The target was a winged helix-turn-helix DNA-binding domain protein from an unclassified Caudoviricetes virus. Its site was a mostly helical surface on which hydrophobic side chains lay among charged ones.

Target sequence: MYSIQRLASMLTGGDVVAGCYYKILKAVHDGNLRDYDLNIDIYCNALSYLERCHAIKMLDSDDWAITDFGKDVVTRAENMK

The starting binder was an 86-residue helical miniprotein: NELKELEDEAFELMDEEISPEEKHRKILEIAERLEEIADESMRERVNELIEIIREVDPEESTEVLLALLFLIAYIMFAIEIKKANN

The two are predicted to dock like this:
Amino acid sequence: MYSIQRLASMLTGGDVVAGCYYKILKAVHDGNLRDYDLNIDIYCNALSYLERCHAIKMLDSDDWAITDFGKDVVTRAENMK
Amino acid sequence: NELKELEDEAFELMDEEISPEEKHRKILEIAERLEEIADESMRERVNELIEIIREVDPEESTEVLLALLFLIAYIMFAIEIKKANN
């Protein structure tokens, strides 16, 4: 069935704004968030969105950690590529 | 506006303690309302998501809801770009 693969493609989309949000989620997961200029609106908006979705949580000092839900999303999306 | 209202409904659905089947039904309802308000350029993407929603098991409902929220964010971003300049 192609539906799960299509879902993963929509979540991880390369040139779509949605793909930018997934890139930020994966960066938090991998510890690579510093690779991104968070003064750019789409990236700071992605952090807010992901926090509201409970995929990431803000730590005490403007740092971010992935949640168990966020880990599950990344694992599933990456396994379906 | 109506797009913001759909976004708020989707975020509230993330926190609701309901069965996966009920969550799946509500996600589809939100996506169908999104299709009604989407302009022509976005409608194909919304229809693609609706097809995916109908095909996935209810146990995947949270991941589908996240995809819906990402699509809403994309539409809002595209509208803001048009307003800022051409």

Every structure and every effect on binding described here came from computational prediction, and none was measured. Each trial made substitutions in the template, meaning the best design up to that point, and was compared with it.

## Trial 1: E7F and F70L

Binder Glu7, in helix 1, hydrogen-bonded to target Tyr49, while Phe70, in helix 4, rested against target Leu11, Ala18, Tyr21 and Leu50. This pair of substitutions was predicted to reduce binding. No reliable binding pose emerged. Phenylalanine cannot make the glutamate's hydrogen bond, and leucine would fill less of the hydrophobic patch, so either could have been responsible.

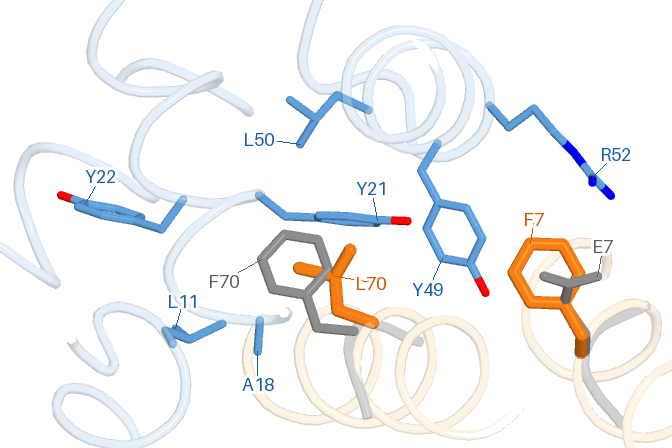
F70L and E7F laid onto the template's pose near target Leu11, Tyr21 and Tyr49, with old side chains gray, new ones orange and target residues blue. Dashes in these pictures mark polar contacts in a single prediction; a bond that most other predictions lack is treated as absent in the text.

## Trial 2: E59F and F70N

Binder Glu59, in a loop, had no consistent target contact, whereas Phe70 occupied the patch around target Leu11. With both substitutions in place, the binder was predicted to underperform the template. Its placement became uncertain. A small polar asparagine among hydrophobic neighbours seemed the likelier cause, though it was not tested alone.

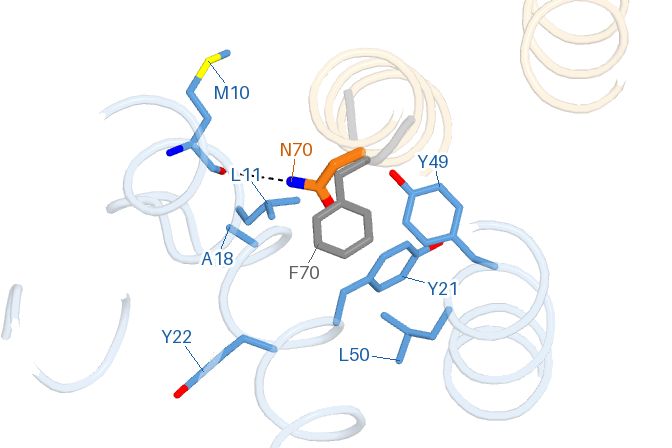
F70N beside target Leu11, Ala18, Tyr21 and Leu50.

## Trial 3: T62P and Y74F

In binder helix 4, Thr62 lay against target Phe69, and Tyr74 against target Val16 and Val17. Predicted binding was impaired, and the complex could not be modelled with confidence. Proline may have disturbed the helix backbone, while the effect of removing the tyrosine hydroxyl could not be separated out.

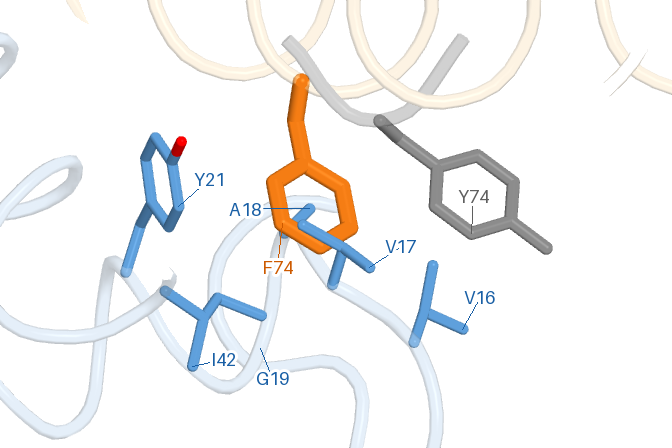
Y74F laid onto the template's pose near target Val16 and Val17.

## Trial 4: M14Q and L49T

Binder Met14, in helix 1, contacted target Cys53 and Phe69, and Leu49, in helix 3, contacted target Met10. Modelled with the target, the variant seemed a weaker binder and had no dependable pose. Both substitutions put polar groups against nonpolar surface, which probably made burial less favorable.

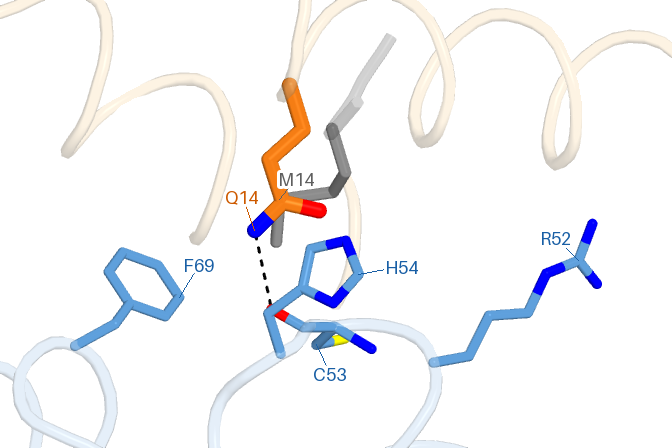
M14Q near target Cys53 and Phe69.

## Trial 5: T62D and Y74G

These substitutions replaced the binder threonine touching target Phe69 and the tyrosine touching target Val16 and Val17. The prediction was reduced binding, with no trustworthy pose. Aspartate may have been a poor neighbour for an aromatic ring, and glycine may have loosened helix 4.

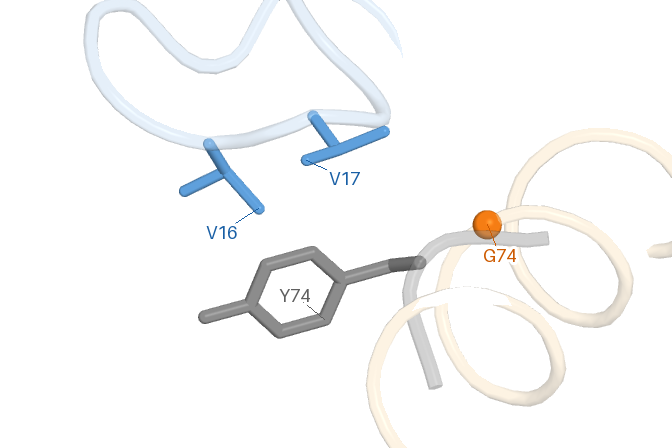
Y74G laid onto the template's pose beside target Val16 and Val17.

## Trial 6: L66G and L69E

Binder Leu66, in helix 4, nestled against target Leu11, Cys53 and Val73. Nearby, binder Leu69 touched target Tyr49, with which it also shared a backbone hydrogen bond. The variant fell below the template in predicted binding and found no settled position. Removing one leucine side chain and replacing the other with a charge plausibly broke up the hydrophobic face.

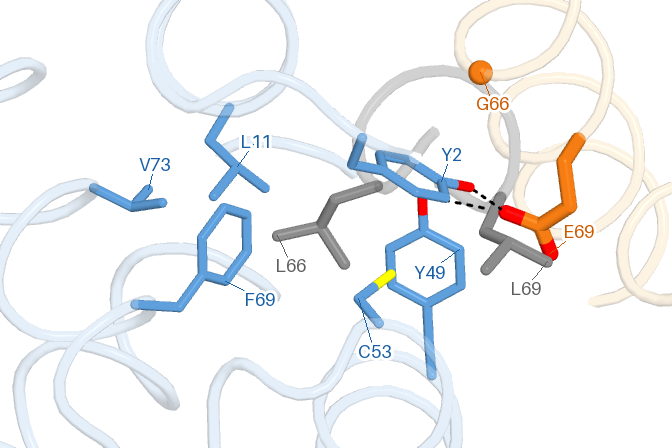
L69E and L66G near target Leu11, Tyr49, Cys53 and Val73.

## Trial 7: D15S and I72A

Binder Asp15, in helix 1, hydrogen-bonded to target His54, and Ile72, in helix 4, only grazed target Tyr49. Computed binding was impaired, leaving the pose unresolved. Serine might not have reached the histidine, or alanine might have weakened the binder's own packing.

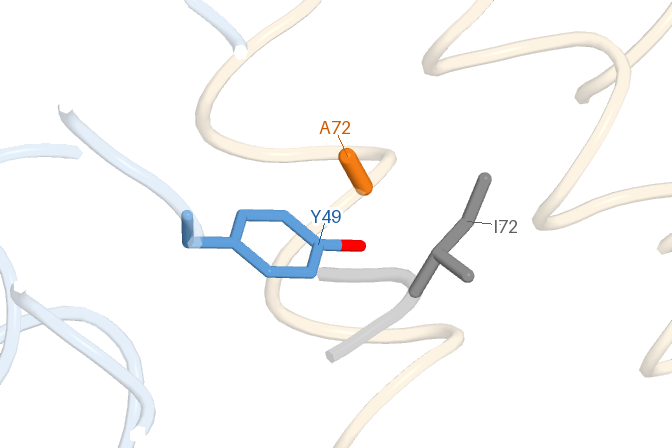
I72A laid onto the template's pose near target Tyr49.

## Trial 8: E48T and L49Y

In binder helix 3, Glu48 brushed target Arg6 and Met10, and Leu49 leaned on Met10. In complex with the target, the modelled variant seemed about equal as a binder. Thr48 still brushed Met10, while Tyr49 reached target Leu7 as well as Met10. Elsewhere, binder Arg45 gained packing and a salt bridge with target Asp15, and Val64 met target Leu7. There was apparently room for an aromatic ring, but the added contacts brought no clear predicted gain, and the template stayed.

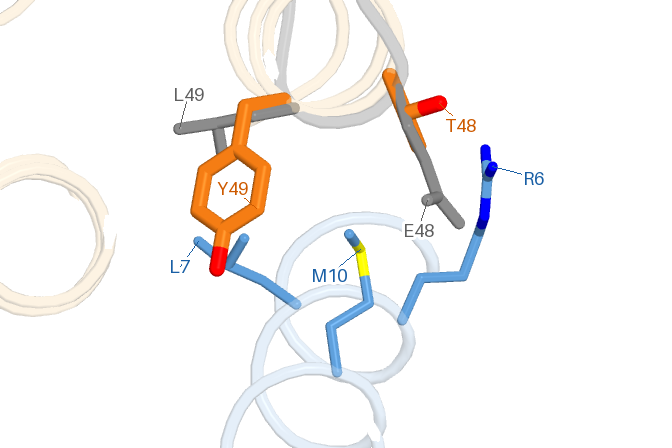
L49Y and E48T beside target Arg6, Leu7 and Met10.

## Trial 9: L66M and F70E

Binder Leu66 and Phe70, one helical turn apart, both pressed on target Leu11 and its hydrophobic neighbours. The substitutions were predicted to weaken binding, and no credible pose remained. Methionine kept position 66 nonpolar, so the cost of burying glutamate at position 70 was the more natural explanation.

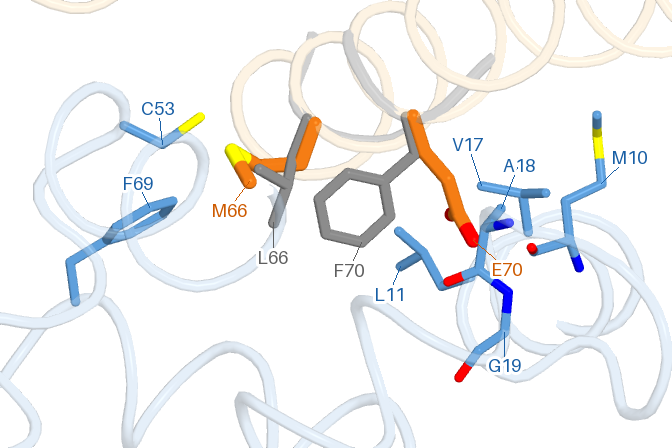
F70E and L66M laid onto the template's pose near target Leu11, Ala18 and Cys53.

## Trial 10: K4T and F70K

Binder Lys4, in helix 1, sat near the like charge of target Arg52, and Phe70 covered the patch by target Ala18 and Tyr21. The variant was expected to bind less well than the template and could not be placed reliably. Any relief of repulsion was probably outweighed by putting a charge at position 70.

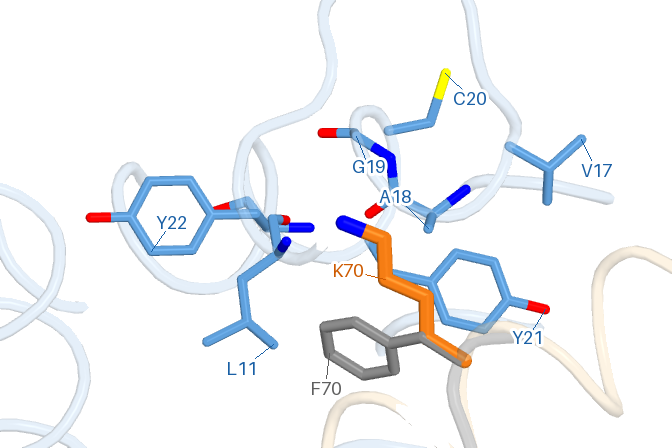
F70K laid onto the template's pose near target Leu11, Ala18 and Tyr21.

## Trial 11: E51D and L66W

Binder Glu51, in helix 3, formed a salt bridge with target Arg6, while Leu66 fitted among target Leu11, Cys53 and Val73. Predicted binding was impaired, with the arrangement of the complex left in doubt. Aspartate may have been too short for the bridge, or tryptophan too bulky for the space.

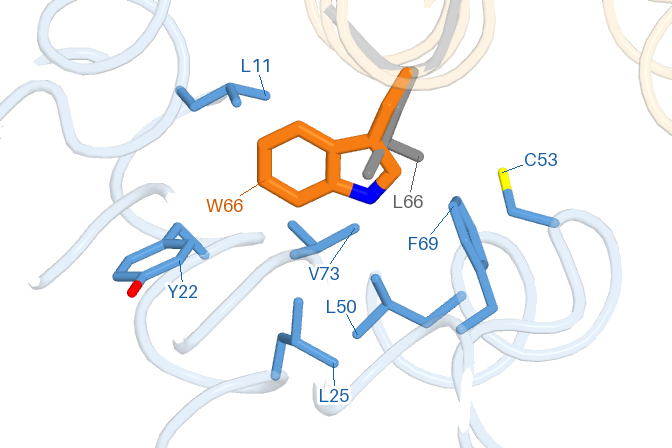
L66W laid onto the template's pose among target Leu11, Cys53, Phe69 and Val73.

## Trial 12: E63K and Y74S

In binder helix 4, Glu63 made a salt bridge with target Arg76, and Tyr74 lay over target Val16 and Val17. Modelled with the target, this variant appeared a far stronger binder, and it became the template.

Lys63 bridged to target Asp72, despite sitting near the like charge of Arg76. Ser74 kept contact with target Val17 and hydrogen-bonded to target Asp15. Binder Val64 gained contact with target Leu7, while Leu69 lost its backbone hydrogen bond with target Tyr49. New polar partners at both ends of this stretch may have seated the helix better, although neither substitution could be credited alone. The tyrosine ring had evidently been dispensable in this combination.

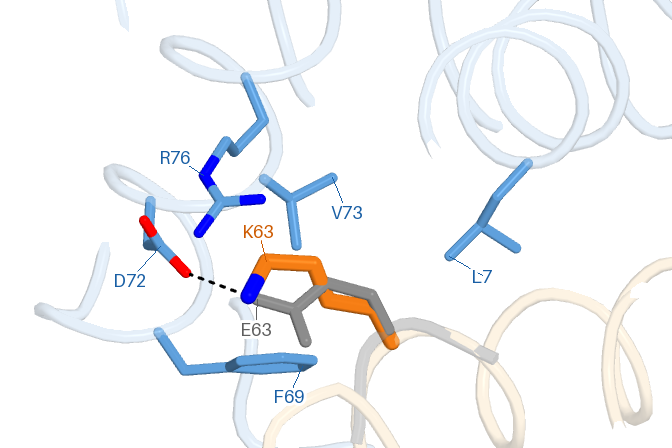
E63K near target Phe69, Asp72 and Arg76.

## Trial 13: E7D and R45Q

In the new template, binder Glu7 both hydrogen-bonded to target Tyr49 and lay against it. Arg45, in helix 3, touched target Gly14, hydrogen-bonded to its backbone and formed a salt bridge with target Asp15. The pair was predicted to reduce binding sharply, and no convincing pose survived. The shorter aspartate may have missed the tyrosine, while neutral glutamine could not preserve the salt bridge.

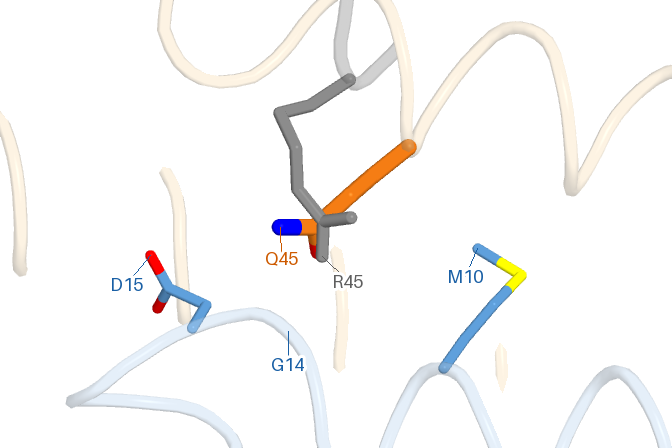
R45Q near target Met10, Gly14 and Asp15.

## Trial 14: R45D and E60D

Binder Arg45 engaged target Gly14 and Asp15, and Glu60, in a loop, paired with target Arg76. With these substitutions, the binder underperformed the template in the prediction. Asp45 faced the like charge of target Asp15, and Asp60 only skimmed target Ile4 and Arg76. Binder Leu69 gained contact with target Cys53, while Val56 lost target Ser3.

Two lost salt bridges and a new repulsion probably explained the decline. Since a pose survived even this charge reversal, E7D may have contributed to the larger drop in trial 13.

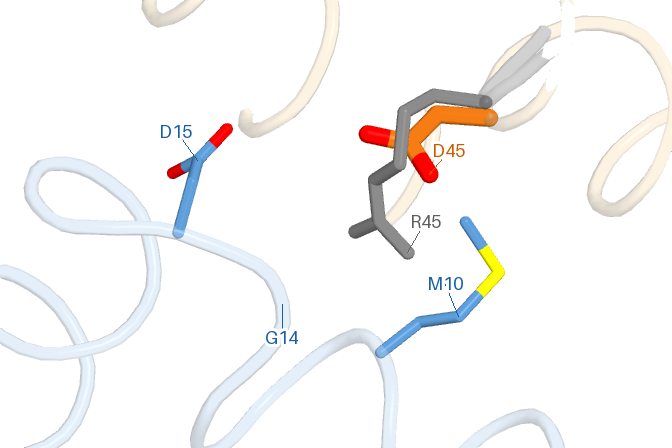
R45D beside target Gly14 and Asp15.

## Trial 15: I52V and L66M

Binder Ile52, in helix 3, contacted target Arg6, Leu7 and Met10, while Leu66 now touched target Leu11, Cys53, Phe69 and Val73. Predicted binding was improved, and the variant became the template.

Val52 kept the same partners, and Met66 kept all but Val73. Binder Arg45 gained packing against target Asp15 and Lys63 against target Phe69, while Phe11 lost target Cys53. The contacts did not clearly explain the gain, though a smaller valine and a flexible methionine may have eased the fit. Methionine's acceptance here supported F70E as the main liability in trial 9.

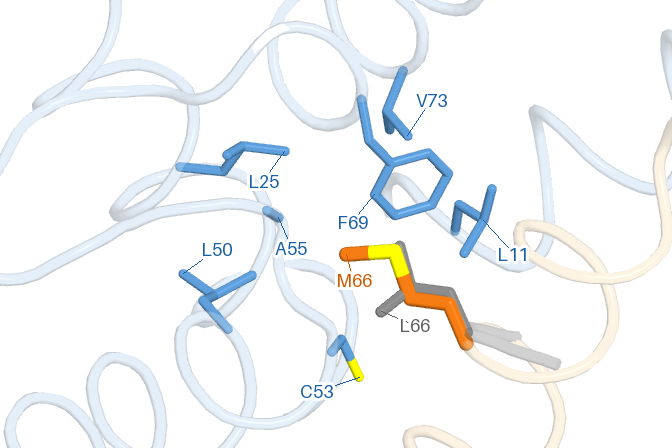
L66M among target Leu11, Cys53, Phe69 and Val73.

## Trial 16: M42H and F77Y

Binder Met42, in helix 3, had no lasting target contact, and Phe77, in helix 4, rested on target Val17. The modelled variant seemed little different as a binder, so the template was kept. His42 also made no steady contact, and Tyr77 still lay on Val17, suggesting that the ring sufficed and the hydroxyl added little.

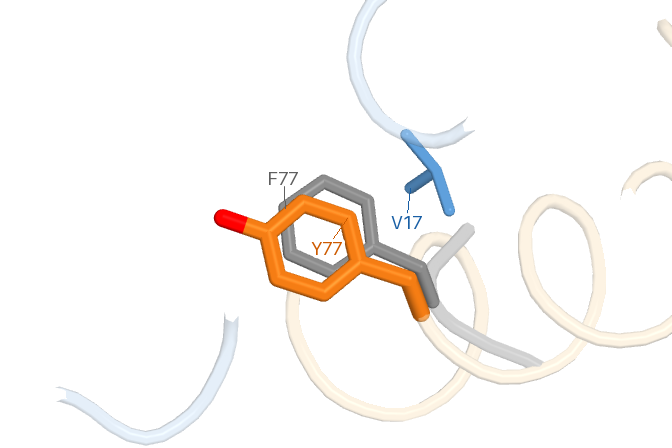
F77Y beside target Val17.

## The final design and the target's preferences

The best design came from trial 15 and carried I52V, E63K, L66M and Y74S. It had a confidently modelled interface and was predicted to bind far better than the start.

Final sequence: NELKELEDEAFELMDEEISPEEKHRKILEIAERLEEIADESMRERVNELIEVIREVDPEESTKVLMALLFLIASIMFAIEIKKANN

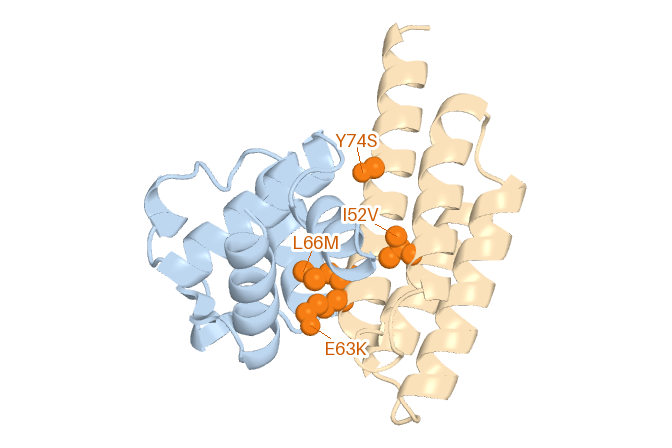
The final complex, with the target pale blue, the binder pale orange and side chains that differ from the start as orange spheres.

The predictions favored a hydrophobic centre on binder helix 4, with Phe70 against target Leu11, Ala18, Tyr21 and Leu50, and a medium-sized nonpolar residue such as methionine at position 66. Binder Phe11, Met14, Leu49 and Val52 extended this surface, and either aromatic residue tried at position 77 suited target Val17.

Around that centre, the favored design had polar side chains matched to the target in charge and reach. Binder Glu48, Glu51 and Glu55 paired with target Arg6, Glu60 with Arg76, and Lys63 with Asp72. Binder Arg45 and Ser74 both engaged target Asp15, while binder Glu7 and Asp15 hydrogen-bonded to target Tyr49 and His54, respectively.

Because substitutions came in pairs, the warnings remained inferences. The predictions disfavored variants that replaced binder Phe70, put glycine or tryptophan at position 66, put proline or aspartate at position 62, removed the positive charge at position 45, or shortened Glu7, Glu51 or Glu60 to aspartate.